Target, a VOC family protein from Alphaproteobacteria: MPSPFVWFDNIGTKRNETTDFLGKTFGWSANDIGPMTFLTDEGELPFAATCDSMEGVSGWVPYIEVEDLELAVANAVTNGAKVIAENLIGPAGTATFMQDPGDAPLALWKRGEMAKP

Starting binder, a nanobody (VHH): QVQLQESGGGLVQPGGSLRLSCAASGFTFENIYDSWVRQAPGEGREWVSSINYDGSKIYYADSVKGRFTIARDNVKNTLYLLMDSLKSDDTAVYYCARFAAFSPGPSMDYWGQGTQVTVSS

Here is the predicted structure of the unmutated complex.
């Protein structure tokens, strides 16, 4: 059974320290592109990024892929989630960041149209 | 189907200049960064520069800072890389790519055919 998590951000105020720690501790490769640093383990594609801070979010944030972002966010809010940042649109899809009722962060993500030709 | 198209490469002498262009289609938003990435023969891809949707945030790799300038024209939907003081180490295929902050990284796999820059005396 594949994992329900499709991506991870590590968000914090000390991105360089976190990136260096992850590389030294786990041997992950880091590819800096300015605003974020992509992390790759043994695969060909990155699985995570270290990112600069986002207000109200700290630490590892898993992404869960959903088919209908609006419906999934509405359901999450009904179950007690608090939305932090809504409709962050990217080339690969759209994400909404939230905290669950236990104050743990997560992102709901709908795959976009433009990942590859 | 093709969203990014690079052009403007060529053969240039050391110390010379080139302007690369990337025709980009699709939308841009606050968390979107358009980037230049290069790949020299036998090496991995190396990030060069990034610019956000309105040009207010600009980043350069240390190896090109002070020599290269990234710019965008949102009317023409075009990304530029102005390269000055070129060195042999800048010889590579240059690709444009679109990344998003707070987004899964599969978008890093989207880039065009690339444009060759060769710096040779």
């Amino acid at each position: 059974m594949p994992s329900p998590f499709v991506w991870f951000d590590n968000i914090g105020t000390k991105r360089n320290e976190t990136t260096d720690f992850l590389g030294k501790t786990f041997g992950w490769s880091a590819n800096d592109i300015g605003p974020m640093t992509f992390l790759t383990d043994e695969g060909e594609l990155p699985f995570a990024a270290t990112c600069d801070s986002m207000e109200g979010v700290s630490g590892w944030v898993p992404y869960i892929e959903v088919e209908d972002l609006e419906l999934a966010v509405a359901n999450a809010v009904t179950n007690g989630a608090k939305v932090i940042a809504e409709n962050l649109i990217g080339p690969a899809g759209t994400a909404t960041f939230m905290q669950d009722p236990g104050d743990a962060p997560l992102a709901l993500w709908k795959r976009g149209e433009m990942a590859k030709p | 189907q093709v969203q990014l198209q690079e052009s403007g490469g060529g053969l240039v002498q050391p110390g010379g200049s080139l302007r690369l262009s990337c025709a980009a289609s699709g939308f841009t938003f606050e968390n979107i960064y358009d980037s230049w990435v290069r790949q020299a023969p036998g090496e991995g891809r190396e990030w060069v520069s990034s610019i956000n949707y309105d040009g207010s945030k600009i980043y350069y790799a240390d190896s090109v800072k002070g020599r290269f300038t990234i710019a965008r024209d949102n009317v023409k939907n075009t990304l530029y890389l102005l390269m000055d003081s070129l060195k042999s180490d800048d010889t590579a295929v240059y690709y444009c790519a679109r990344f998003a902050a707070f987004s899964p990284g599969p978008s890093m796999d989207y880039w065009g055919q690339g444009t060759q820059v060769t710096v040779s005396s």

The target site combines strands bearing aromatic residues (Trp7, Phe38, Tyr63, Phe97, Trp109) with the stretches Asp32 to Pro35 and Leu88 to Ala92. The binder's CDR3 lies against the aromatics, its CDR2 and framework meet the first stretch, and its CDR1 reaches both.

All structures here are generated by a model, and every effect on binding is predicted from them rather than measured. Numbering is sequential along each chain and follows no antibody scheme. Each round makes substitutions in the incumbent, the best binder so far.

## Round 1

What happens on changing serine 50 to tyrosine in CDR2 and alanine 100 to leucine in CDR3?

Prediction: The pair is strongly deleterious. Ser50 originally hydrogen-bonds to the backbone of target Ile33, while Ala100 grazes target Met36, Gly90 and Pro91. The variant cannot be placed reliably, so crowding by the larger side chains is only a guess.

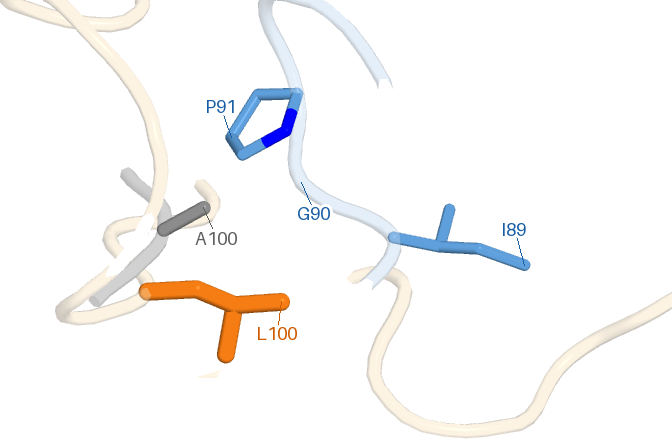
Alanine 100 to leucine near target Ile89, Gly90 and Pro91, with the old side chain gray, the new orange and target residues blue. Each close-up shows one of several predicted models, with close polar atoms joined by dashes; the text goes by what most predictions agree on, which may be fewer bonds.

## Round 2

What about phenylalanine 29 to serine in CDR1, with serine 103 to arginine in CDR3?

Prediction: A weaker binder is expected. Position 29 trades packing against target Ile89 for a hydrogen bond to its backbone. Position 103 keeps its backbone bond to target Tyr63 but loses the one to Trp7, and binder Asp109 loses its salt bridge to target Lys116.

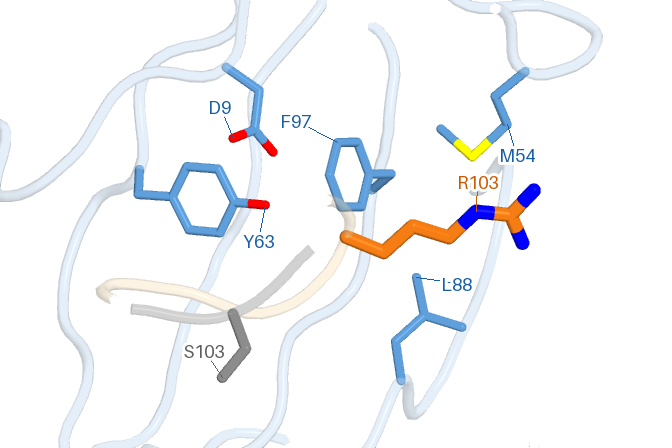
Serine 103 to arginine near target Asp9 and Tyr63, with the old binder overlaid on the new pose.

## Round 3

How does phenylalanine 29 to serine fare alongside phenylalanine 102 to tyrosine and serine 103 to glycine in CDR3?

Prediction: The trio is beneficial and becomes the incumbent. Tyr102 retains packing against target Ile11, Cys51, Met54 and Phe97 and adds hydrogen bonds, presumably through its hydroxyl, to the backbone of Asp52 and Ser53. Gly103 bonds through its backbone to target Asp9 and Tyr63. These changes may outweigh the reduced packing at position 29 and the loss of binder Asp109's salt bridge.

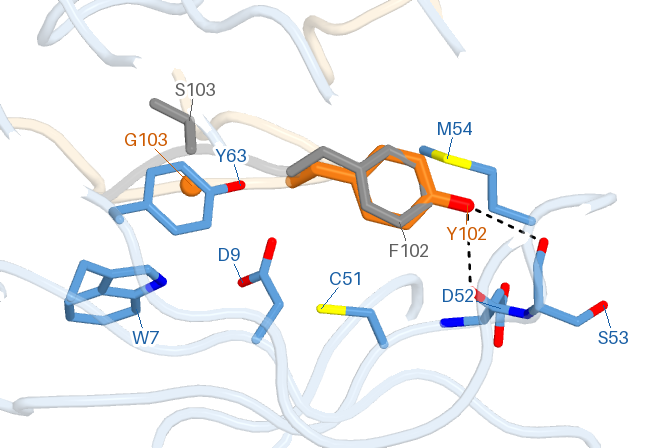
Phenylalanine 102 to tyrosine and serine 103 to glycine, near target Asp9, Asp52, Ser53 and Tyr63.

## Round 4

Further along CDR3, what follows from glycine 105 to aspartate and serine 107 to glycine?

Prediction: A stronger binder is expected, and both substitutions carry forward. Gly105 only brushes target Ala92, whereas Asp105 rests against target Trp7, Phe38 and Pro46. Binder Gly103 gains a bond to target Trp7, and binder Tyr110 meets target Pro91. Position 107 makes no lasting contact either way, though glycine might help the loop bend.

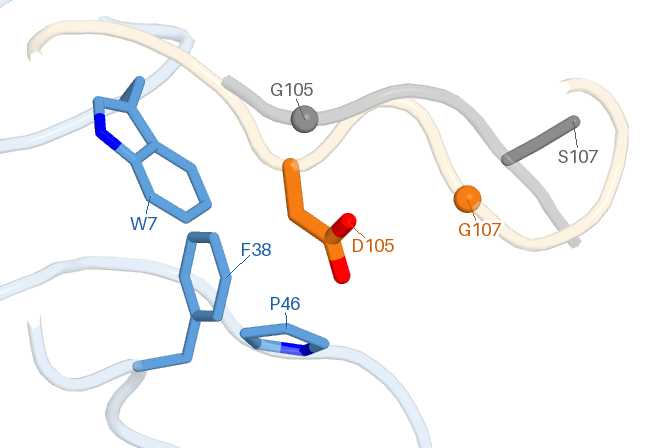
Glycine 105 to aspartate and serine 107 to glycine, with target Trp7, Phe38 and Pro46.

## Round 5

What comes of asparagine 31 to aspartate in CDR1, plus arginine 98 to aspartate and proline 104 to threonine in CDR3?

Prediction: The set is severely deleterious, leaving no dependable pose. In the incumbent, Asn31 bonds to the backbone of target Ile89, Arg98 touches target Pro91, and Pro104 nestles among target Trp7, Tyr63 and Trp109. Proline suits aromatic faces, so losing it may hurt, as may the added negative charge.

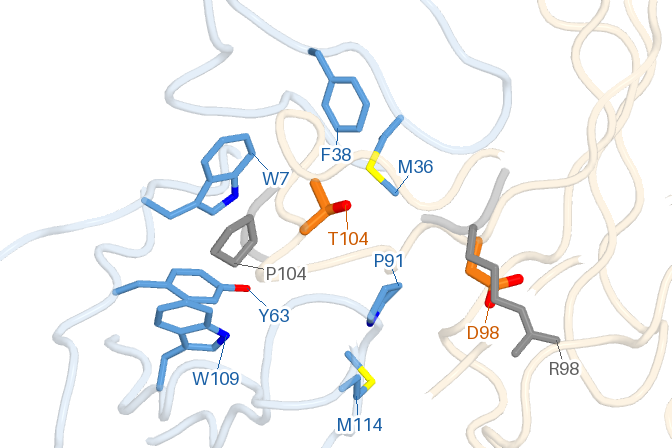
Proline 104 to threonine and arginine 98 to aspartate, near target Trp7, Tyr63, Pro91 and Trp109.

## Round 6

And tyrosine 33 to isoleucine in CDR1, with tyrosine 102 to leucine and glycine 103 to valine?

Prediction: Expect a much weaker binder. Its placement is uncertain, so the fate of position 33's contact with target Pro35 is unknown. Leucine cannot make tyrosine's side-chain hydrogen bonds, and branched valine may fit poorly where Gly103 approaches the target.

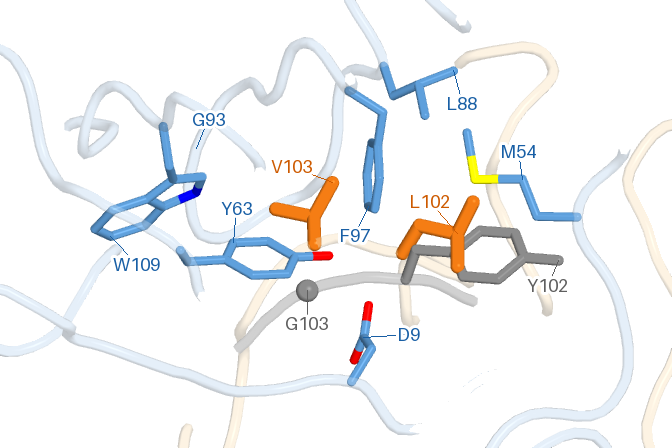
Tyrosine 102 to leucine and glycine 103 to valine, near target Asp9, Met54, Tyr63 and Phe97.

## Round 7

How do polar substitutions compare, tyrosine 102 to asparagine and glycine 103 to histidine?

Prediction: They are strongly deleterious. Asn102 bonds to target Asp9 but gives up Ile11, Cys51, Asp52 and Ser53. His103 abandons glycine's partners for the target stretch around Gly90. The pose shifts and other CDR3 contacts disappear, suggesting that the new bonds come at the expense of overall fit.

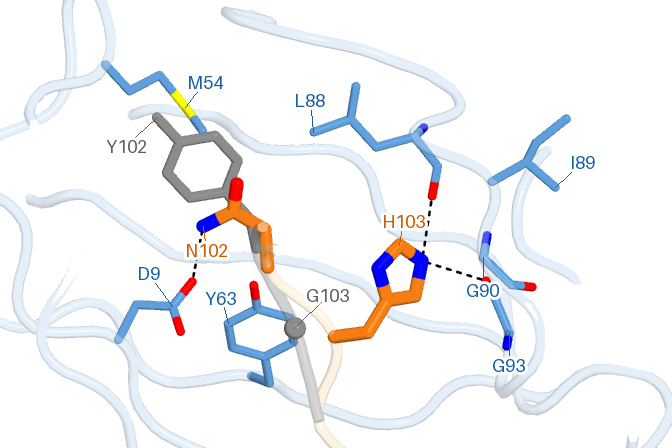
Tyrosine 102 to asparagine and glycine 103 to histidine, near target Asp9, Met54, Leu88 and Gly90.

## Round 8

What if we change asparagine 31 to tyrosine and, in CDR3, phenylalanine 99 to histidine and aspartate 105 to histidine?

Prediction: A far weaker binder is expected. Tyr31 lacks the bond to target Ile89, His99 loses target Ile33 and Phe38, and His105 retains only target Phe38. The binder shifts, and the cost cannot be assigned to any one substitution.

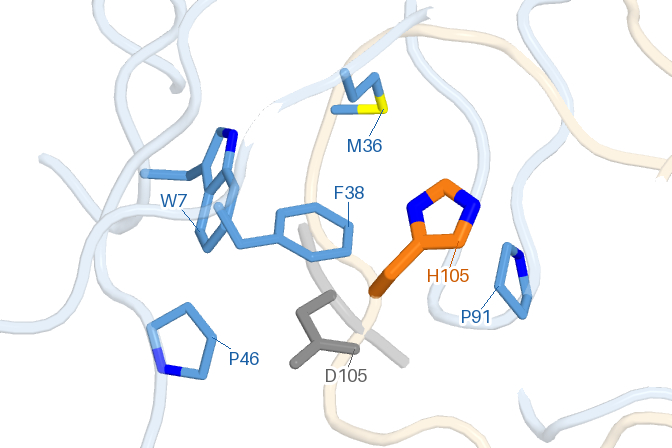
Aspartate 105 to histidine near target Trp7, Phe38 and Pro46.

## Round 9

Which way do tyrosine 59 to asparagine in CDR2 and alanine 100 to threonine take the design?

Prediction: Together they are deleterious. Thr100 gains packing against target Gly90 and Pro91, but the shorter Asn59 lets go of target Gly34 and Pro35. Binder Ser50 also loses its hydrogen bond, so a loosened CDR2 is a plausible cause.

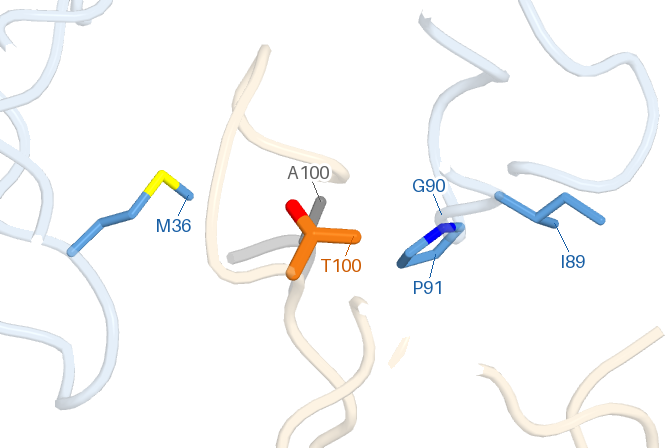
Alanine 100 to threonine near target Met36, Gly90 and Pro91.

## Round 10

What is the effect of tyrosine 102 to threonine with aspartate 105 to phenylalanine?

Prediction: This variant is expected to be a weaker binder. Phe105 touches the same residues as aspartate. Thr102 loses target Ile11 and Met54 and the bonds to Asp52 and Ser53, probably because it lacks tyrosine's reach.

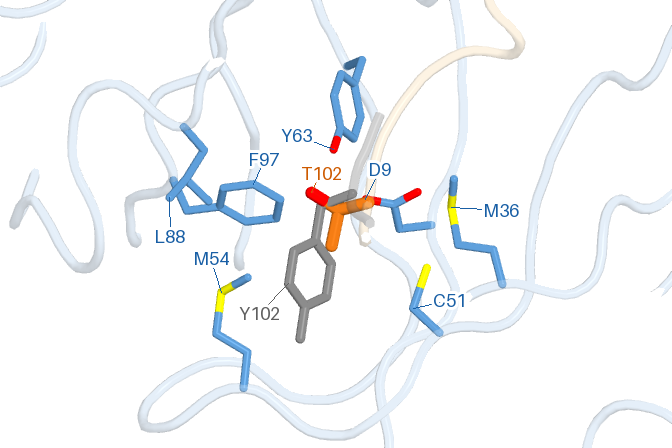
Tyrosine 102 to threonine near target Cys51, Met54 and Phe97.

## Round 11

How about tyrosine 33 to methionine with glycine 103 to valine?

Prediction: The effect is heavily deleterious. No trustworthy pose shows what becomes of the contacts with target Pro35, Trp7, Asp9 and Tyr63. Sharing Val103 with round 6 casts suspicion on it, although both rounds also alter binder position 33.

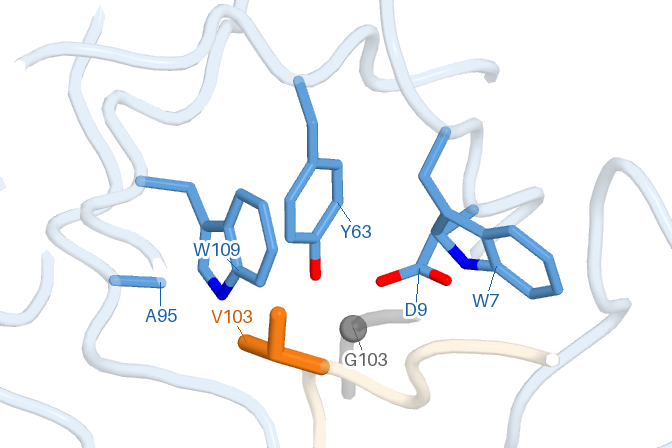
Glycine 103 to valine near target Trp7, Asp9 and Tyr63.

## Round 12

What results from asparagine 31 to aspartate, alanine 100 to lysine and, at the end of CDR3, tyrosine 110 to phenylalanine?

Prediction: A much weaker binder is expected. Asp31 disengages from target Leu88 and Ile89, and Lys100 takes over those contacts, possibly displacing it. Position 110 moves from target Pro91 to Met114 and Ala115.

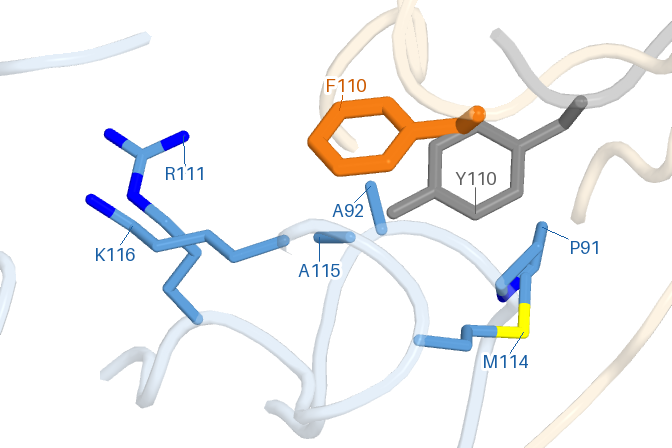
Tyrosine 110 to phenylalanine near target Pro91, Met114 and Ala115.

## Round 13

Where do serine 50 to alanine, tyrosine 102 to histidine and tyrosine 110 to histidine leave us?

Prediction: The set is about neutral, and the incumbent stays. All three positions lose hydrogen bonds to the target backbone, and His110 has no lasting contact. His102 preserves tyrosine's packing, which suggests that the ring matters more than those bonds.

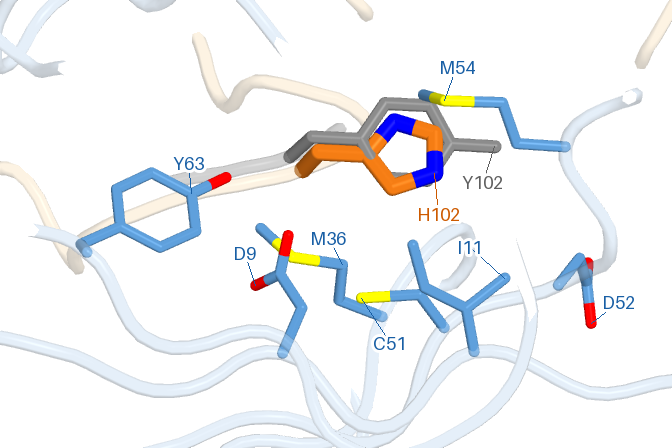
Tyrosine 102 to histidine near target Ile11, Cys51 and Met54.

## Round 14

What happens when tyrosine 33 to isoleucine is paired with tyrosine 110 to phenylalanine?

Prediction: The pair is beneficial and carries forward. Binder Ile33 keeps the contact with target Pro35. Phe110 gives up a hydrogen bond but lies against target Pro91 and Ala92, a nonpolar match. Binder Gln1, Asn31 and Ile32 gain contacts with target Glu113, Ile89 and Gly90, respectively. Both substitutions appear earlier in strongly deleterious sets, so a set's outcome need not apply to each member.

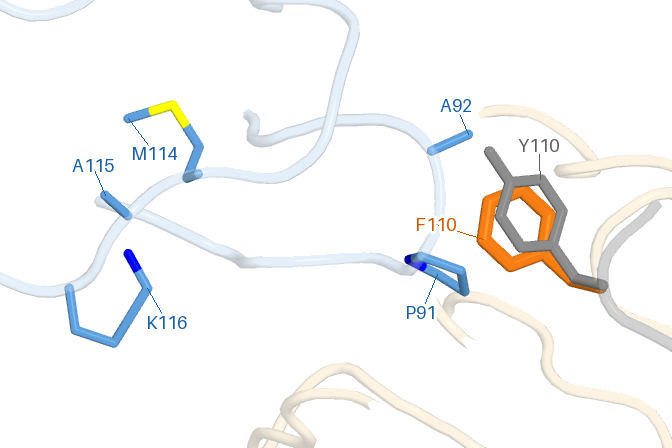
Tyrosine 110 to phenylalanine near target Pro91 and Ala92.

## Round 15

How does the design respond to asparagine 31 to phenylalanine and proline 104 to leucine?

Prediction: It is expected to be a far weaker binder, with no reliable pose. The incumbent's Asn31 sits against target Leu88 and Ile89, and its Pro104 against the target's aromatics. Leucine is nonpolar too, but may miss proline's compact shape and backbone restraint.

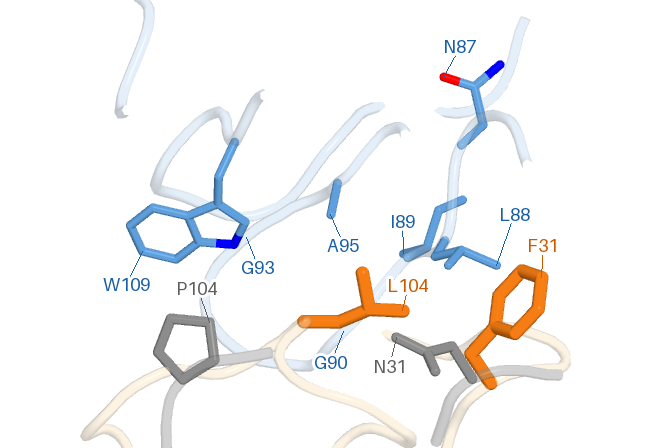
Proline 104 to leucine and asparagine 31 to phenylalanine, overlaid on the earlier pose near target Leu88, Ile89 and Trp109.

## Round 16

What do glycine 103 to tyrosine and proline 104 to methionine do?

Prediction: They are strongly deleterious, and the variant's placement is unresolved. Replacing the Gly-Pro pair plausibly distorts the loop that bonds to target Trp7, Asp9 and Tyr63 and rests against Trp109.

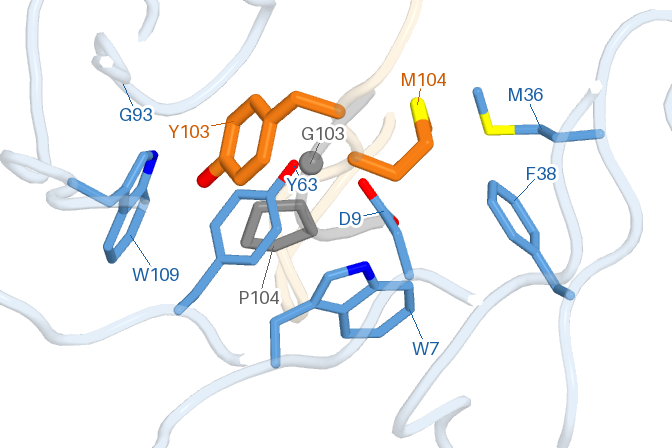
Glycine 103 to tyrosine and proline 104 to methionine, near target Trp7, Asp9, Tyr63 and Trp109.

## What the target wants

The best design combines rounds 3, 4 and 14: QVQLQESGGGLVQPGGSLRLSCAASGFTSENIIDSWVRQAPGEGREWVSSINYDGSKIYYADSVKGRFTIARDNVKNTLYLLMDSLKSDDTAVYYCARFAAYGPDPGMDFWGQGTQVTVSS

It carries Ser29, Ile33, Tyr102, Gly103, Asp105, Gly107 and Phe110. Its interface is confidently modelled, and it is expected to be a far stronger binder than the start.

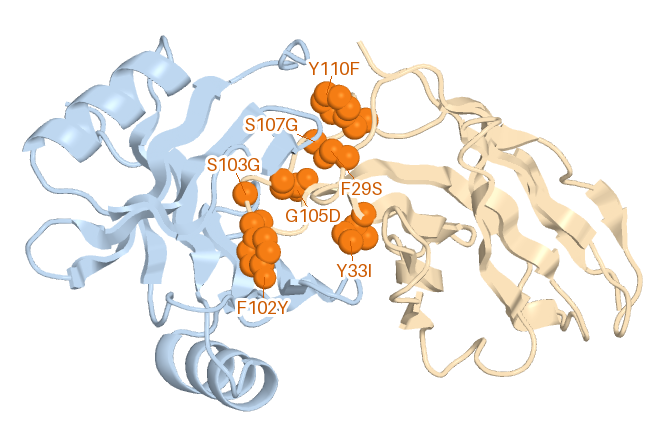
The final complex, with the target pale blue, the binder pale orange and substituted side chains as orange spheres.

The predictions favor an interface carried by binder CDR3. That means a ring at 102 against target Ile11, Cys51, Met54 and Phe97, glycine at 103 for backbone bonding, proline at 104 among the aromatics, and a side chain such as aspartate at 105 reaching target Trp7, Phe38 and Pro46. Around this core, they favor binder Ile33, Trp47, Tyr59 and Phe99 covering target Asp32 to Pro35, with binder Asn31, Arg98 and Phe110 along target Leu88 to Ala92.

They disfavor bulk at binder positions 100 and 103, a side chain without a ring at 102, and replacing Asn31 or Pro104. Because every round combines substitutions, each of these preferences remains an inference.